# Minibinder variants against thrombopoietin

Target, thrombopoietin from Characoidei (possibly a single domain): MGDSMVTWSLQQGGLLLLCVVFSEVRRSQMGPLDFVCSPAARSYLNIIEPLKTAMRSCSGSDRLLLPIHLPCVRIHKQTWDQKSVQQKRASVCAALGVFLHALGSAKSQPGLDCQTSILKRLKHNIQNHLKILKNLEIQGMLGPPETGCKSQETSSLTKTLDLYGRLLQGQMELLLLDLSHTCP

Starting minibinder, 92 residues: MSEKEKKQKKELDKLEEKYKKIAEIVKDIDNFSEKEFEQSILDTKNAMKDVRQYLFQDPDLSDEFRDKAMEILEELDEIYELLQDKYLEFLQ

Co-folded model of the target and the binder:
Amino acid sequence: MGDSMVTWSLQQGGLLLLCVVFSEVRRSQMGPLDFVCSPAARSYLNIIEPLKTAMRSCSGSDRLLLPIHLPCVRIHKQTWDQKSVQQKRASVCAALGVFLHALGSAKSQPGLDCQTSILKRLKHNIQNHLKILKNLEIQGMLGPPETGCKSQETSSLTKTLDLYGRLLQGQMELLLLDLSHTCP
Amino acid sequence: MSEKEKKQKKELDKLEEKYKKIAEIVKDIDNFSEKEFEQSILDTKNAMKDVRQYLFQDPDLSDEFRDKAMEILEELDEIYELLQDKYLEFLQ
């Protein structure tokens, strides 16, 4: 008897979430296969240059209050070539996860609202890329994430954007190249 | 070798030559001025962009040429990180 209100609230919350998700998919420029098959879609979702432009208009935005740990994004050809497509996805997802964790712990300079805004936009973009990758239908077993090279510590937002851009233009593009056989 | 492969090879050779010029210049990194750091970082970034374009624009790129382009990209990544690290030390 007392559980009816809780059940109704959970059902309403779930329904609202589904409506928002359906609306976002309808309003999204492209679905997951468009992301795989359209370099234009990937370029649109890469917000590195807009964020660098926002930083140029935000004096002092380069320096975070506390250092953060960033993943290695370097391509090591020999180990990359030995990965299955699922392992390649796991590697990119792991790197995105490290970026997301680092930005969750990042701290803006006091009173620098434009820096806070830039960090929020970056975090959102990482979440979007991670969501797209996790929703791709890839055959095979999901392998453990690998980190074969040394992570970096920095207080520089410029360095953070540079590494994130290198991930999107490097390992991400190599993964999508392997998936491109499904494209018309 | 087909006409398509000849074109792919020619373009790859241009990328490799650009990489070799960068690698040769960077051997003198300990003597770099601020301007030389800035120019080498820019040149390396642009070379990486050109290699990515070559690597990802044509899905019919032969495996041999793709493998070589990936090797060049890996080397340019290492040079780029070295330049950024040394430039940071230089500015201090």

The site combined a basic patch on the target (Arg74, Lys77, Lys159 and Arg166) with a hydrophobic patch around its Leu174 and Leu177. Helix 3 of the starting binder met the first with a run of acidic and polar side chains. Binder Phe56, on helix 2, and Met70, on helix 3, rested against the second. All structures and outcomes described here were computed, and none was tested experimentally. Each mutant was made from, and compared with, the best design up to that point, called the current lead.

1. Changing Met70 to Leu gave a far poorer predicted binder than the starting design. The methionine had reached from helix 3 to target Lys77 and Leu174, whereas the mutant could not be placed reliably on the target. Leucine is also hydrophobic, and the old contacts alone did not explain so large a loss.

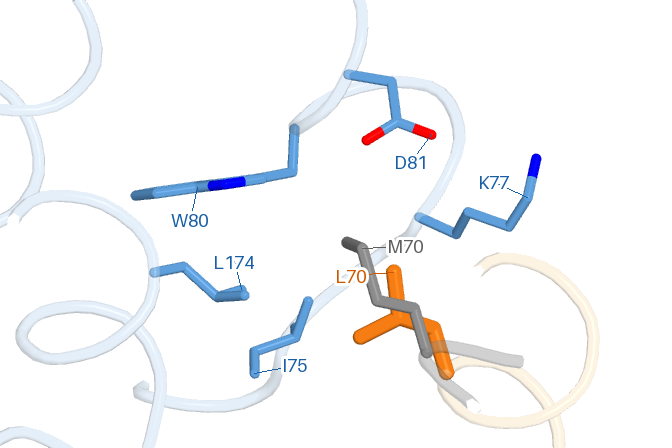
Met70 to Leu near target Lys77 and Leu174, with the old side chain in gray, the new one in orange and target residues in blue. Here and below, any dashes link polar atoms that lie close in one sampled model; the text goes by what most predictions agree on, which may be fewer bonds.

2. The predicted effect of Gln84 to Lys, on helix 3, was strongly negative. The glutamine had formed a hydrogen bond with target Lys159, and the mutant had no dependable binding position. Lysine cannot accept that bond and would bring two positive charges together, which may account for the result.

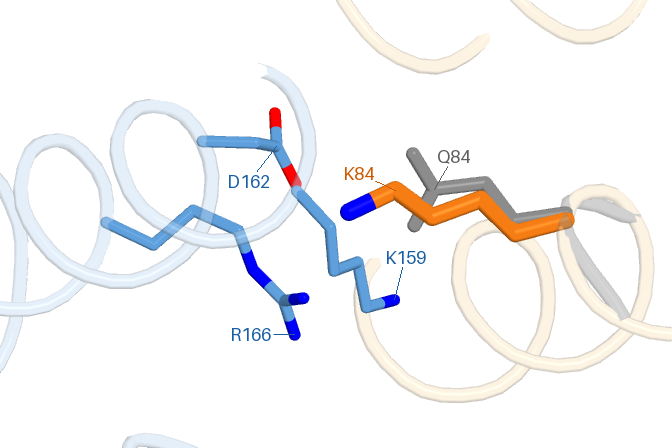
Gln84 to Lys, overlaid on the earlier pose, with target Lys159, Asp162 and Arg166.

3. Glu74 to Asn and Glu81 to Gln together made a mutant far inferior by the score. On helix 3, Glu74 had lain against target Ile75 and His76 and hydrogen-bonded to the backbone of Lys77, while binder Glu81 had formed salt bridges with target Arg74 and Arg166. No convincing complex emerged. Removing two negative charges opposite a basic surface was a plausible cause, but the two changes could not be separated.

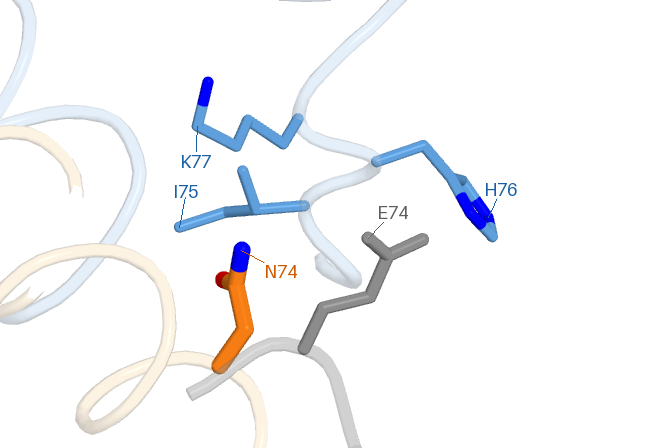
Glu74 to Asn with target Ile75, His76 and Lys77.

4. With Lys45 changed to His on helix 2, the modelled interface deteriorated sharply. The lysine had sat near target Lys52, so a mostly neutral histidine might have been expected to ease repulsion. Instead the binder's placement became uncertain, for reasons the contacts did not reveal.

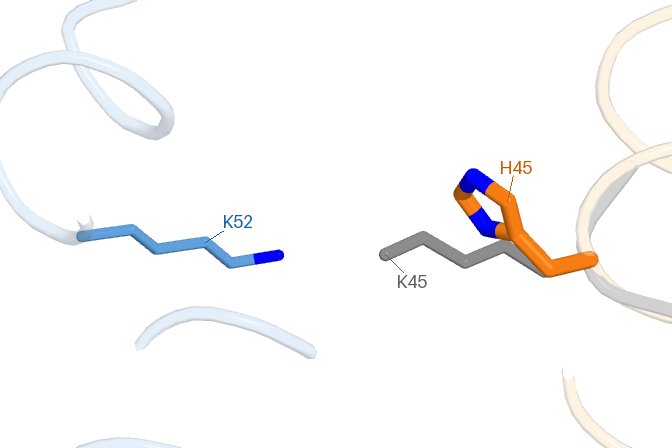
Lys45 to His, overlaid on the earlier pose, with target Lys52.

5. Asp63 to Lys produced a far better predicted binder, which became the current lead. Neither side chain at this helix 3 position kept a consistent contact with the target. A longer-range electrostatic effect or an influence on the binder's own helix was possible, but no direct interaction explained the gain.

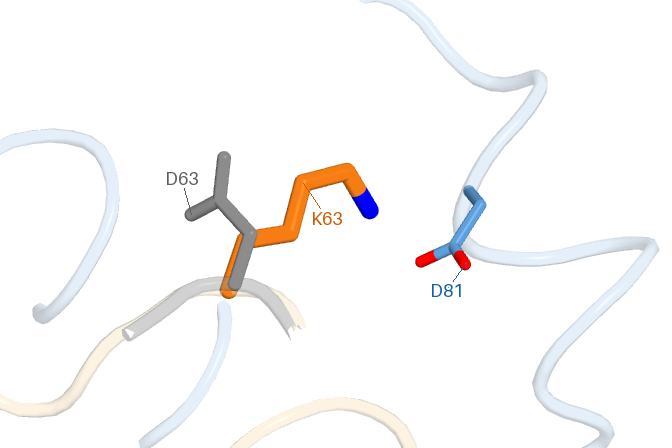
Asp63 to Lys with target Asp81.

6. Changing Glu81 to Trp left the design far inferior to the new lead by the score. The glutamate had rested on target Arg74 and paired with the charges of both Arg74 and Arg166. The mutant found no reliable position, probably because a bulky, neutral ring could replace neither salt bridge.

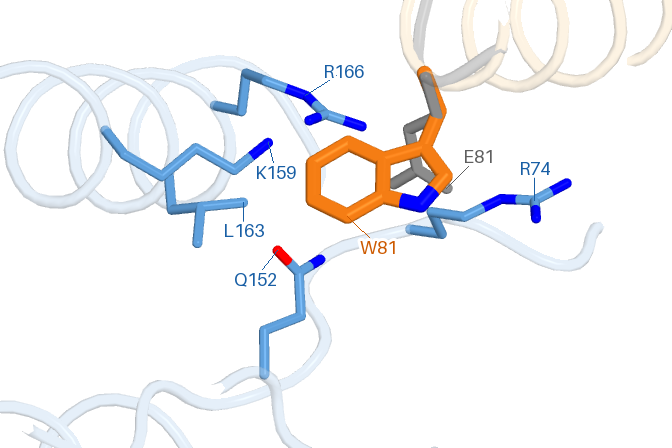
Glu81 to Trp, overlaid on the earlier pose, with target Arg74, Lys159 and Arg166.

7. Glu78 to Gln had a positive predicted effect and was carried forward alongside Lys63. This helix 3 position gave up its salt bridge with target Arg74 and kept no regular partner. The binder shifted: its Arg52 gained a hydrogen bond to the backbone of target Gln169 and contact with Glu173, and its Leu55 reached target Leu177. Binder Phe56 left target Glu173 and Leu174, and binder Lys45 moved away from target Lys52. The new seating may have outweighed the lost salt bridge.

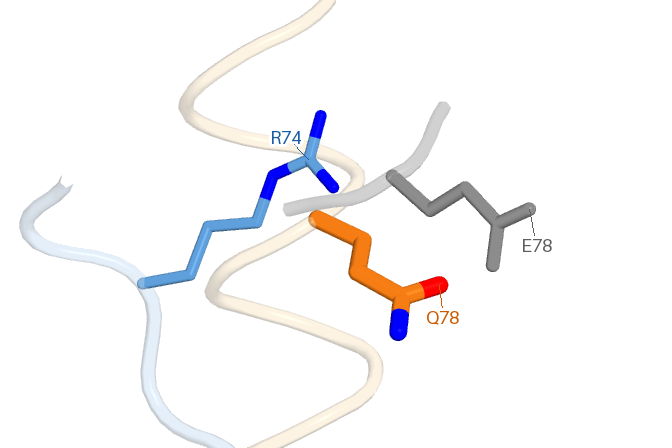
Glu78 to Gln with target Arg74.

8. Combining Glu81 to Asn with Gln84 to Lys gave a much poorer predicted binder. In the current lead, Glu81 bridged target Arg74 and Arg166, and Gln84 lay against target Asp162 and Arg166. The mutant could not be docked with confidence. Losing an acid and adding a base beside these arginines probably spoiled the charge match.

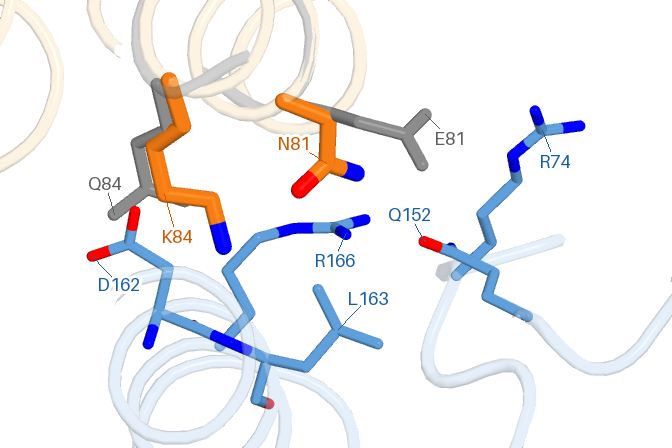
Glu81 to Asn and Gln84 to Lys, overlaid on the earlier pose, with target Arg74, Asp162 and Arg166.

9. With Met70 to Ile and Tyr80 to Leu, the modelled interface improved greatly, and both changes entered the current lead. Each helix 3 position kept its target partners: Lys77 and Leu174 for Ile70, and Arg166 for Leu80. Binder Phe56 gained target Leu176, and binder Lys45 formed a salt bridge with target Glu49 while returning near Lys52. Binder Arg52 lost its backbone hydrogen bond, and Gln84 its contact with target Arg166. Compact aliphatic side chains may have seated the helix better, though neither change could be credited alone.

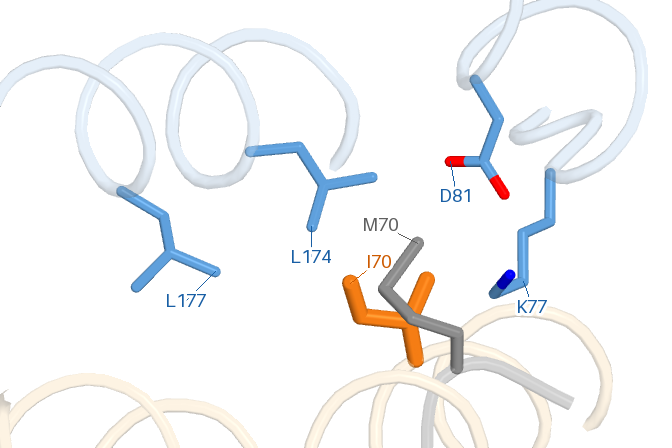
Met70 to Ile with target Lys77, Leu174 and Leu177.

10. Leu88 to Tyr was about level with the current lead by the score and was not kept. Near the end of helix 3, the leucine had touched target Thr158 and Lys159. Tyrosine stayed against Lys159 and hydrogen-bonded to target Asp162, but binder Gln84 lost its own bond to that aspartate. The salt bridges from binder Lys45 to target Glu49 and from binder Asp85 to target Lys159 also disappeared, so gains and losses may have cancelled.

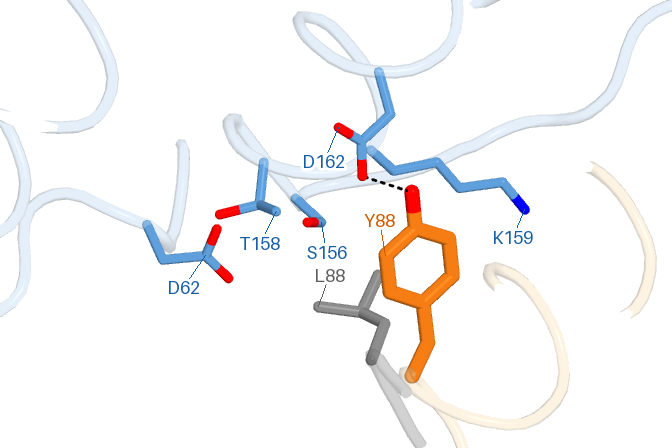
Leu88 to Tyr with target Thr158, Lys159 and Asp162.

11. The predicted effect of Asp67 to Glu was neutral, and the current lead stood. Both acids, on helix 3, lay against target Lys77 and formed a salt bridge with it, while remaining near the like-charged target Asp81. The extra methylene group apparently mattered little.

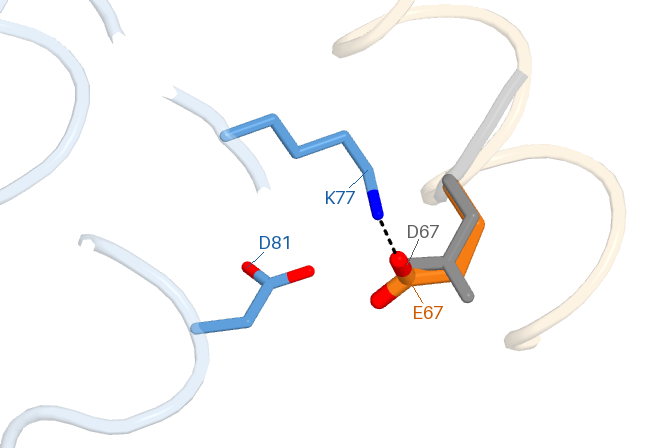
Asp67 to Glu with target Lys77 and Asp81.

12. Phe56 to Arg gave a comparable predicted binder and was not adopted. From helix 2, the ring had covered target Glu173, Leu176, Leu177 and Ser180. Arginine instead hydrogen-bonded to the backbone of target Val36, close to the positive charge of Arg42, and binder Arg52 regained its bond to the backbone of target Gln169. The polar contacts seemed to compensate for the lost packing.

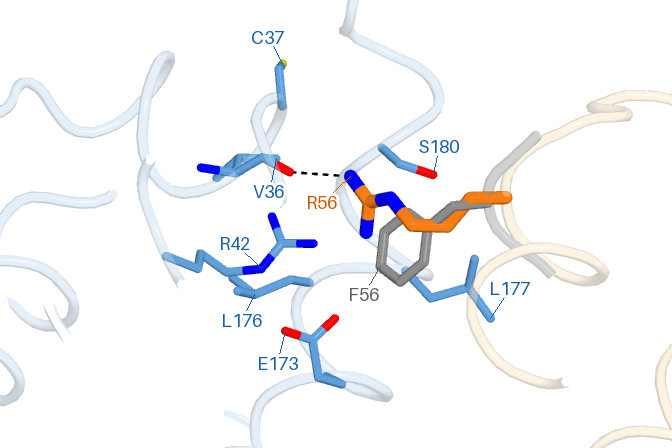
Phe56 to Arg with target Val36, Arg42, Glu173, Leu176 and Leu177.

13. Changing Asp67 to Trp made the modelled interface deteriorate. The salt bridge with target Lys77 vanished, and the binder took a different pose, with the indole against target Ile75, His76, Lys77, Trp80 and Leu174. This broader contact apparently did not repay the loss of the charge pair and the earlier seating.

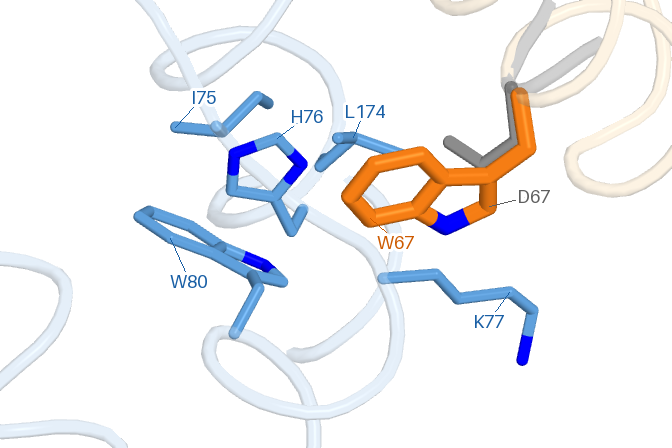
Asp67 to Trp, with the old binder overlaid on the new pose, beside target Ile75, His76, Lys77, Trp80 and Leu174.

14. Ile70 to Leu made little difference by the score, so isoleucine stayed. Leucine touched the same target residues, Lys77 and Leu174. Binder Arg52 added a hydrogen bond to the backbone of target Gln169, and binder Arg66 paired with target Asp81 while approaching the like-charged Lys88. Leucine here had been very costly in the first mutant, which suggested that its effect depended on the rest of the binder.

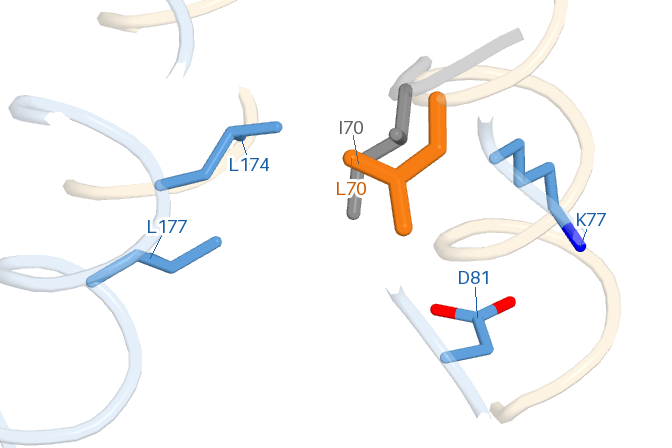
Ile70 to Leu with target Lys77, Asp81 and Leu174.

15. Glu81 to Lys together with Gln84 to Lys had a strongly negative predicted effect. Glu81 had held target Arg74 and Arg166 through salt bridges, and binder Gln84 had hydrogen-bonded to target Asp162. No trustworthy pose remained, most likely because two lysines now faced an already positive surface.

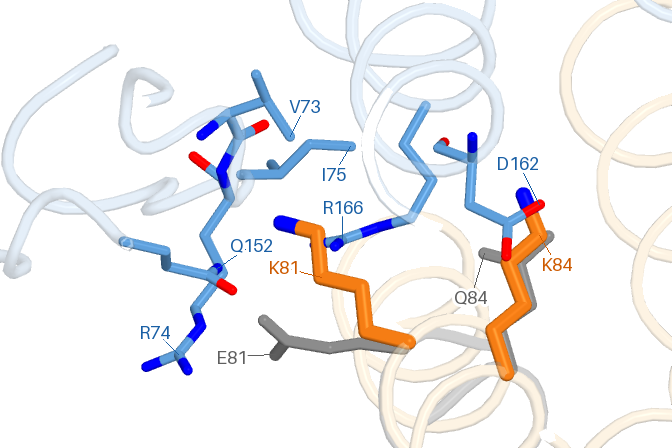
Glu81 to Lys and Gln84 to Lys, overlaid on the earlier pose, with target Arg74, Asp162 and Arg166.

16. Leu55 to Trp yielded neither a better nor a poorer predicted binder, and the current lead was retained. The helix 2 leucine had touched target Leu177, and tryptophan reached Leu174 as well. Binder Arg66 also met target Leu177, and binder Arg52 bonded to the backbone of target Gln169. The patch appeared to have room for a larger ring without rewarding it.

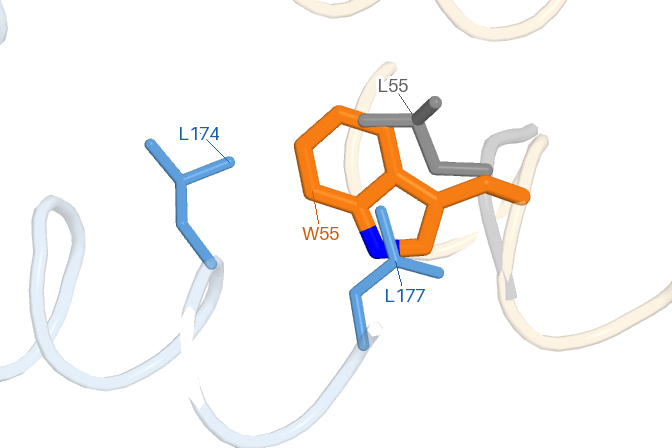
Leu55 to Trp with target Leu174 and Leu177.

The best design overall was mutant 9, which carried Asp63 to Lys, Met70 to Ile, Glu78 to Gln and Tyr80 to Leu. It was far superior to the start by the score, and its interface was predicted with confidence.

Final sequence: MSEKEKKQKKELDKLEEKYKKIAEIVKDIDNFSEKEFEQSILDTKNAMKDVRQYLFQDPDLSKEFRDKAIEILEELDQILELLQDKYLEFLQ

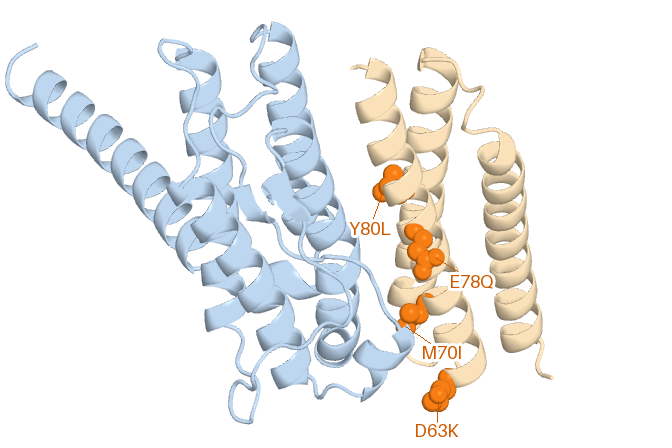
The whole final complex, with the target in pale blue, the binder in pale orange and side chains that differ from the start as orange spheres.

Against this target, the predictions favored well-placed acids along binder helix 3: Glu81 between target Arg74 and Arg166, Asp77 by target Arg166, Asp85 by target Lys159, Glu74 against the backbone of target Lys77, and either Asp or Glu at position 67 by that lysine's charge. Every mutant that replaced Glu81 or put lysine in place of Gln84 fared far worse, and tryptophan at 67 was also unfavorable. Acid was not preferred everywhere, since Lys63 and Gln78 each helped without a lasting target contact.

The predictions also favored aliphatic side chains at binder positions 70 and 80, introduced as a pair, against target Leu174 and Arg166 respectively. On helix 2, Arg52 engaged target Gln169 and Glu173, while binder Leu55 and Phe56 covered the area around target Leu177. Binder positions 55, 56 and 88 each tolerated a quite different side chain, but extra bulk or new hydrogen bonds there brought no predicted gain.